Biochemist: We have a 64-residue minibinder and a putative methyltransferase from Tropheryma whipplei, possibly one domain of it. The target reads: MRIIAGFAKSIKLEAPTRGIRPTTERVRESLMSSLQARMLLEDAVVIDCFAGTGALGLEAVSRGARVLHLIDKSAKAFKACKKNADRVKAFCEHAQIHVHKANVTTFLKSSLQHTTRASLVFLDPPYDYPPHKLEEVFIHLLHWINEDTVVILETDRANGTPPVGDALKVTEQKQYGHSVVWWMSQP
The starting binder reads: VSYEALEKMYNLVEDPEAKAGIAELMEIFKRNGGVTDEELERLVQSNPALKPYLKGMRRLMVRQ

Here is the predicted structure of the unmutated complex.
Amino acid sequence: MRIIAGFAKSIKLEAPTRGIRPTTERVRESLMSSLQARMLLEDAVVIDCFAGTGALGLEAVSRGARVLHLIDKSAKAFKACKKNADRVKAFCEHAQIHVHKANVTTFLKSSLQHTTRASLVFLDPPYDYPPHKLEEVFIHLLHWINEDTVVILETDRANGTPPVGDALKVTEQKQYGHSVVWWMSQP
Amino acid sequence: VSYEALEKMYNLVEDPEAKAGIAELMEIFKRNGGVTDEELERLVQSNPALKPYLKGMRRLMVRQ
């Protein structure tokens, strides 16, 4: 796994436990290409709520995002994410990268909500993440965003429409094999 | 907003209707030295293909 484009192009990232996931890499390139064409990456303030290795958020930084918060509760994911962030930071002096070992809902309730407004949010929850917990995440996310924020959710196709309620509206969706990428914003 | 940023957007966009709308914004910019919120709103109203690009365009217009 590597950074695809930008300042940190070709920098190797620690991979997930499993090997290559062609649909995941395809999704990342397609998503980033779309965000870049819409000028949503340059100077972005990004929150990556289920960061894993940090691949999504770190790609955004490589393509010009200015601030990145990477959140994952797993000690293993945090360790890999921190290492990958340090590798990318070496080529991305323009950016501030913060790695948080935290539960996403706990992070979103933190005092940082009072001083941080995201322009771009990534959510790539585990396949089996409970829908009611994801709904809770959307509710607390509202304190971090405004009318200009773009929220990107990746889910398994089988999960159906995201549990956004009245918190967000779906503006676009695109299916990539078994994955669906949902584009969302404030109503 | 910079003309250079509009040009980058134009080169990256593949949708022909969106691309044509961005080209029109570039011509307005050349003519007037910028693009007003009214001109942007009018163009998006007449060319809905520009809607996905509105947030990015506003960032470019305001932050220059």
Where does the binder sit?

Structural biologist: Mostly on the target's Q36 to A44 stretch, where a helix runs into a loop, and on a nearby patch with the acids E147 and D148. The binder uses helices 1 and 4. Its M9 and L12 lie over target residues Q36 to M39, P52 and Y53 cover R38, K55 reaches E147, and R59 hydrogen-bonds to the backbone of M39 and E42. All of this, structures and binding effects alike, is computed and would need experiments to confirm.

Biochemist: Take P52D first. P52 is on helix 4, against the target's R38.

Structural biologist: This mutant is predicted to bind worse, so the template stays. The model finds no reliable placement for it, so D52's contacts can't be read. Perhaps a charged side chain is a poor substitute for proline's nonpolar contact, even beside an arginine.

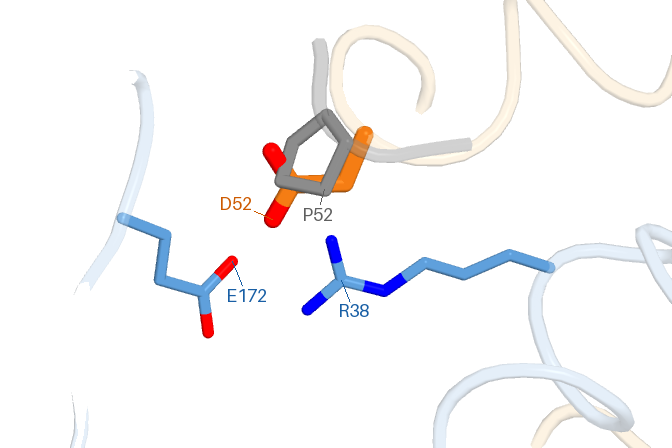
Close-up of P52D, with the old side chain in gray, the new one in orange and the target's R38 and E172 in blue. In every panel, a dashed line is a polar contact in that particular model; only those that persist from model to model count as bonds in the text.

Biochemist: Next is L12N, on helix 1. L12 packs against the target's Q36 and A37.

Structural biologist: The mutation is predicted to be neutral, and the template is unchanged. N12 keeps A37 but loses Q36. The contact lost is probably a minor one, so a smaller polar side chain is tolerated.

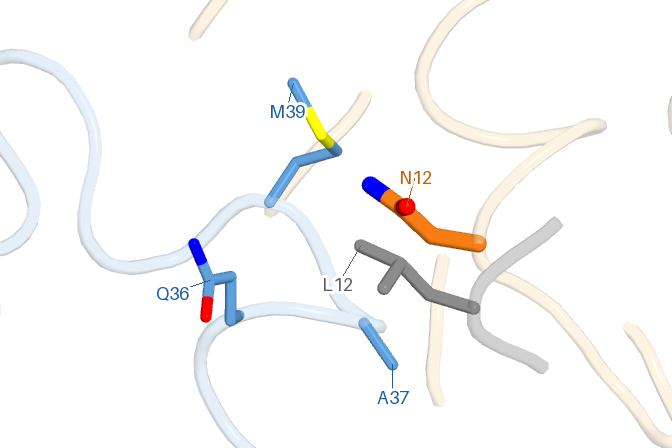
Close-up of L12N with the target's Q36, A37 and M39.

Biochemist: What about P52Y + R59S? It changes the proline over R38 again, along with the arginine that holds the backbone of M39 and E42.

Structural biologist: By the score, this mutant is far inferior to the template, which we keep. No dependable pose emerges. Serine is too short and uncharged to replace arginine's reach, which may be part of the problem, but the pair can't tell us which mutation does the damage.

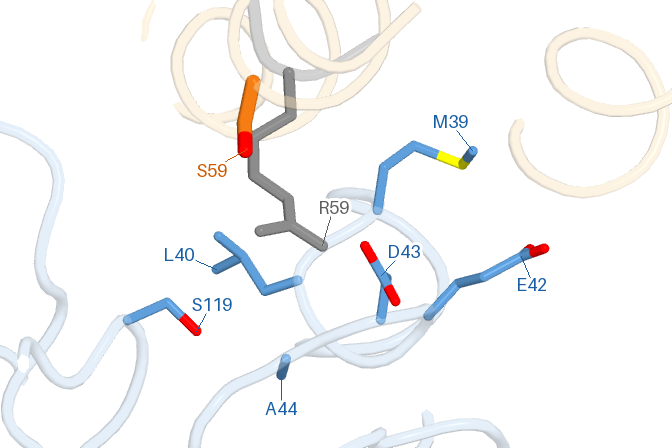
Close-up of R59S with the target's M39, L40, E42, D43, A44 and S119.

Biochemist: Then M9F + G56M. M9 packs on the target's R38 and M39, while G56, on helix 4, only grazes R38, M39 and L40.

Structural biologist: Together they are expected to reduce affinity greatly, and the template stands. The pose is again unreliable. Both new side chains are bulkier, so crowding is a fair suspicion, though neither mutation is tested alone.

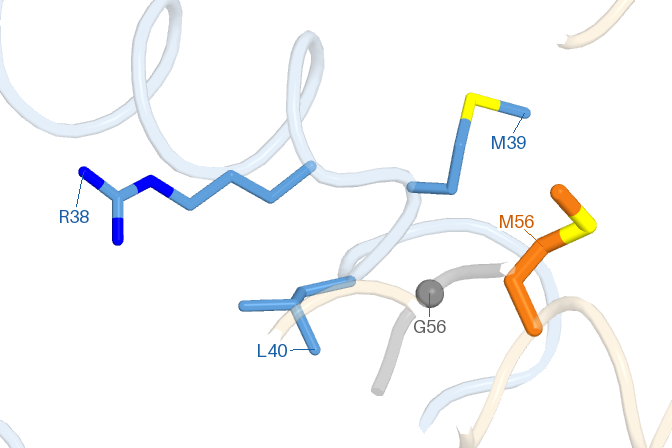
Close-up of G56M with the target's R38, M39 and L40.

Biochemist: And M9Q, at that same helix 1 position?

Structural biologist: This one is predicted to bind better, so Q9 enters the template. Its side chain hydrogen-bonds to the backbone of the target's A37 and still packs on M39, though the R38 contact goes. R59 also gains contacts with the target's L40 and S119. The likely gain is a polar group that meets exposed backbone without giving up M39.

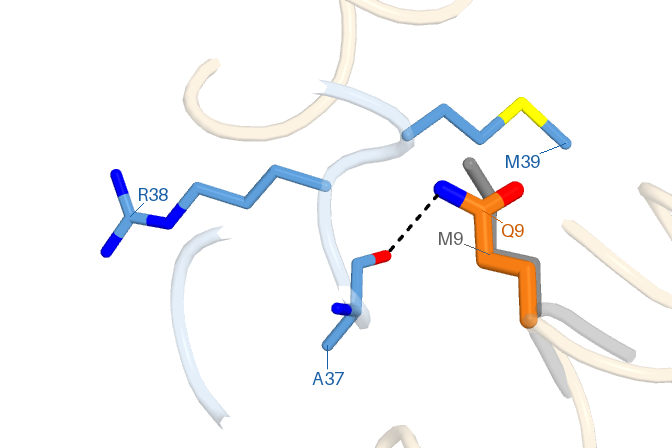
Close-up of M9Q with the target's A37, R38 and M39.

Biochemist: On the Q9 template, consider L6T + R59A. L6, on helix 1, packs on the target's M39; R59 has its backbone hydrogen bonds plus L40 and S119.

Structural biologist: The pair is predicted to be deleterious, and we don't carry it forward. T6 hardly meets M39, and A59 has only a faint contact with D148. The binder's R58 also loses its salt bridge to D148, while R63 gains one to D43. Alanine can't make the side-chain hydrogen bonds of R59, a plausible cause, but L6T may contribute.

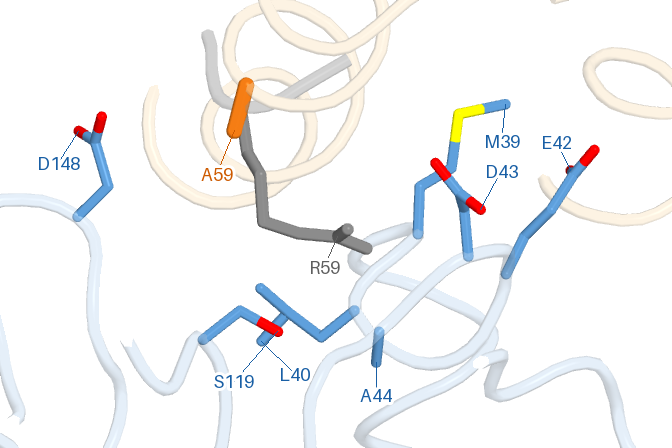
Close-up of R59A with the target's M39, L40, E42, D43, A44, S119 and D148.

Biochemist: L6K + L60S changes two leucines that both pack on the target's M39, from helices 1 and 4.

Structural biologist: That mutant is inferior by the score, and the template holds. K6 has no lasting contact with the target, and S60 only brushes M39. Losing nonpolar cover over a methionine probably costs binding, with the two shares unresolved.

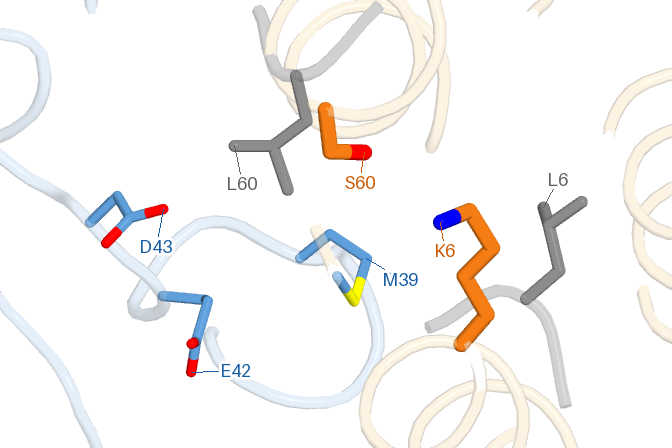
Close-up of L60S and L6K with the target's M39, E42 and D43.

Biochemist: How does L60H compare, with only that helix 4 leucine changed?

Structural biologist: Binding is predicted to stay about level, so the template is kept. H60 still packs on M39, adds E42, and hydrogen-bonds to M39's backbone. R59 meanwhile swaps its bond at M39 for one at D43 and loses L40. Histidine is large enough to keep covering M39, which may explain why little changes.

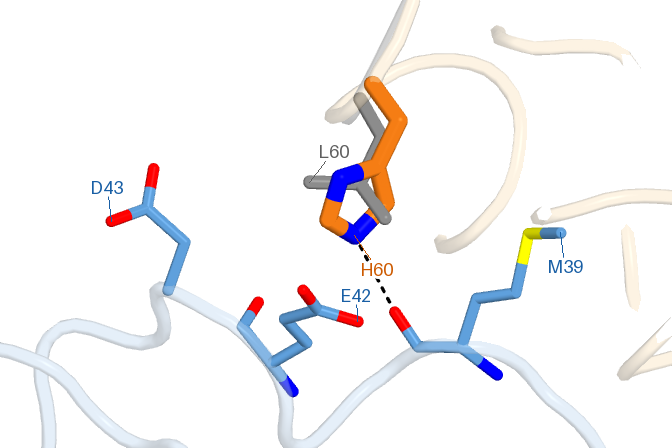
Close-up of L60H with the target's M39, E42 and D43.

Biochemist: Now R59I alone, at the arginine that bonds to the backbone of M39 and E42.

Structural biologist: The mutation is predicted to diminish binding severely, and the template remains. There is no trustworthy pose to describe. Isoleucine has bulk but no charge and no hydrogen-bonding group, so the loss probably reflects arginine's polar role.

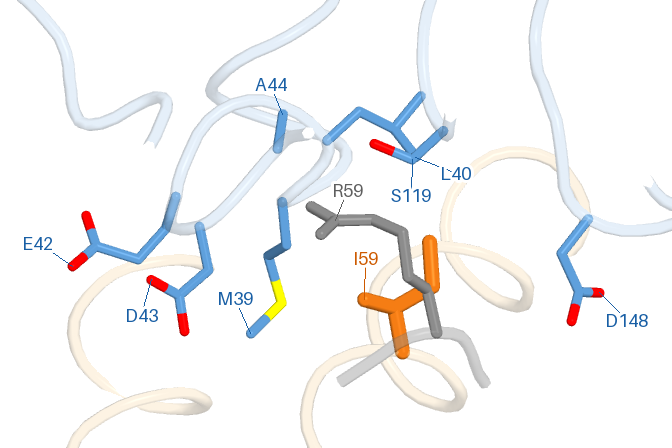
Close-up of R59I with the target's M39, L40, E42, D43, A44, S119 and D148.

Biochemist: Q9H + K55R comes next. Q9 bonds to the backbone of A37, and K55, on helix 4, bonds to that of E147 and packs on D148.

Structural biologist: The pair is predicted to be neutral, so neither mutation is adopted. H9 bonds to the backbone of Q36 instead and keeps M39. R55 keeps both of lysine's contacts and adds a hydrogen bond to the target's S185, while R59 drops L40. Similar polar chemistry at both positions probably accounts for the small effect.

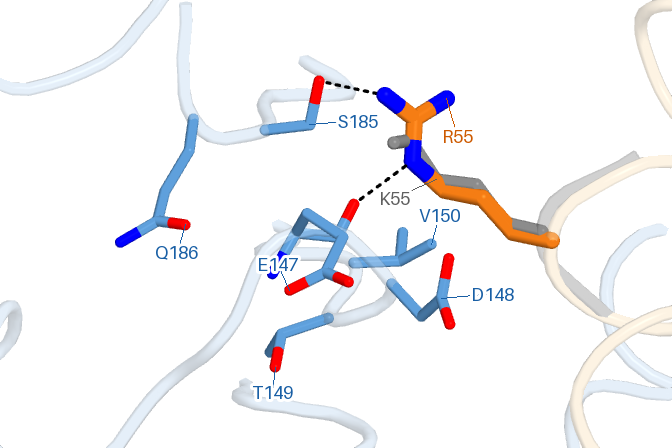
Close-up of K55R with the target's E147, D148, T149, V150, S185 and Q186.

Biochemist: Consider Y53F + R63Q, both on helix 4. Y53 packs on the target's A37 and R38; R63 has no steady contact.

Structural biologist: By the score the mutant is far inferior, and the template survives. Its pose is unreliable too. Y53F removes a hydroxyl and R63Q a positive charge, but the contacts don't explain so large a drop, or say which change matters.

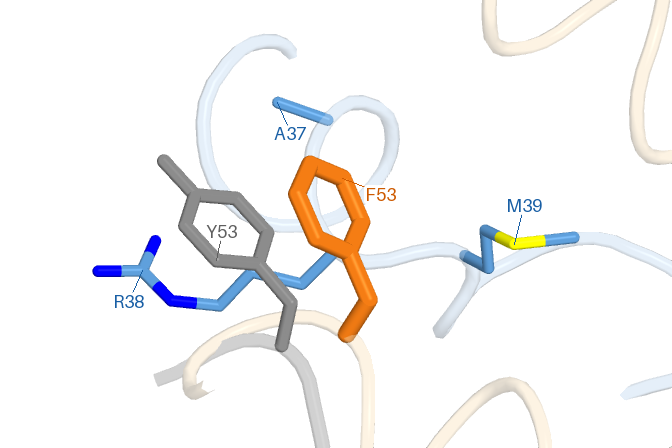
Close-up of Y53F with the target's A37, R38 and M39.

Biochemist: F29H + V62K? F29 is on helix 2 and V62 on helix 4, and neither has a steady contact with the target.

Structural biologist: This mutant is predicted to boost binding by a wide margin, and both mutations join the template. K62 forms salt bridges with the target's E147 and D148, whereas H29 still touches nothing there. A positive charge meeting two acids is the likely reason, although F29H isn't tested separately. On the debit side, R59 loses L40 and the binder's R63 lies near the target's R66, a like charge.

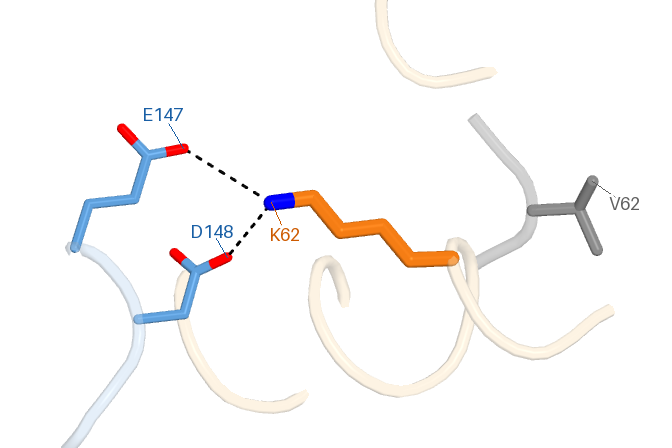
Close-up of V62K with the target's E147 and D148.

Biochemist: With K62 in place, what does V1L + K55A do? V1, in the leading loop, packs on M39, and K55 holds the backbone of E147 and packs on D148.

Structural biologist: The pair is expected to enhance affinity, so the template takes both. L1 stays on M39, and A55 keeps D148 but gives up the hydrogen bond. R63 now forms a salt bridge with the target's E42 and is no longer crowded by R66. That better-placed charge may outweigh the lost bond, but the credit can't be divided.

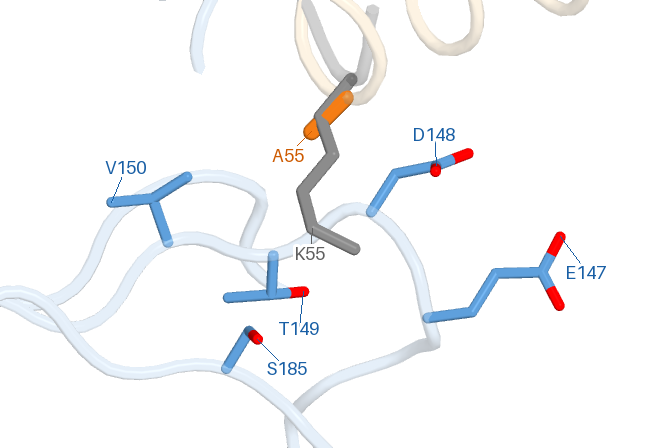
Close-up of K55A with the target's E147, D148, T149, V150 and S185.

Biochemist: L43A lies on helix 3, away from the target.

Structural biologist: It is predicted to make no real difference, and the template is unchanged. Neither side chain contacts the target, which fits the flat result.

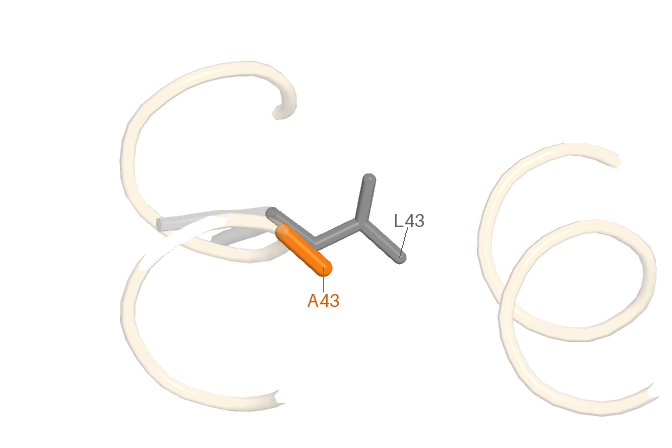
Close-up of L43A, with no target residue near enough to be drawn.

Biochemist: And E14K + M57V? E14 is in a loop without target contact; M57, on helix 4, packs on M39.

Structural biologist: The mutant is predicted to bind worse, so the template stands. K14 makes no contact, V57 merely skims R38 and M39, and R63 loses its salt bridge to E42. Valine's shorter side chain probably covers M39 less well, though E14K isn't ruled out.

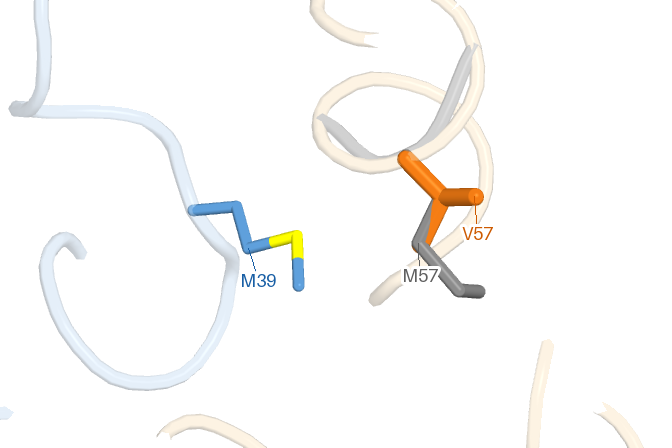
Close-up of M57V with the target's M39.

Biochemist: Which design stands as the overall best?

Structural biologist: The template carrying V1L, M9Q, F29H, K55A and V62K, predicted to bind far better than the start: LSYEALEKQYNLVEDPEAKAGIAELMEIHKRNGGVTDEELERLVQSNPALKPYLAGMRRLMKRQ

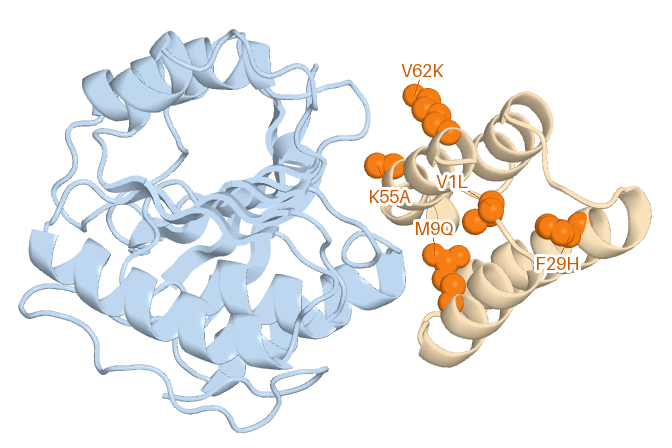
The whole final complex, with the target in pale blue, the binder in pale orange and the side chains that differ from the start as orange spheres.

Biochemist: So what does this target want from a binder?

Structural biologist: The predictions favor three things. First, an arginine at 59 to hold the loop backbone at M39 and E42: isoleucine alone fails badly, and serine and alanine fail in pairs. Second, nonpolar cover over M39 from positions 1, 6, 57 and 60; histidine is tolerated at 60, while the pairs that shrink 57 or 60 do worse. Third, positive charge facing acids, with K62 at E147 and D148 and R63 at E42 and D43, though K62's benefit arrives alongside F29H.

Position 9 suits a polar side chain that reaches backbone and still touches M39. Keep P52, since aspartate there is unfavorable, and keep Y53 as a precaution, because its only test is paired with R63Q. Position 12 tolerates asparagine, and 55 accepts arginine or alanine in the pairs tried. Avoid stripping charge from 59, and be wary of added bulk at 9 and 56, where the evidence is a single pair.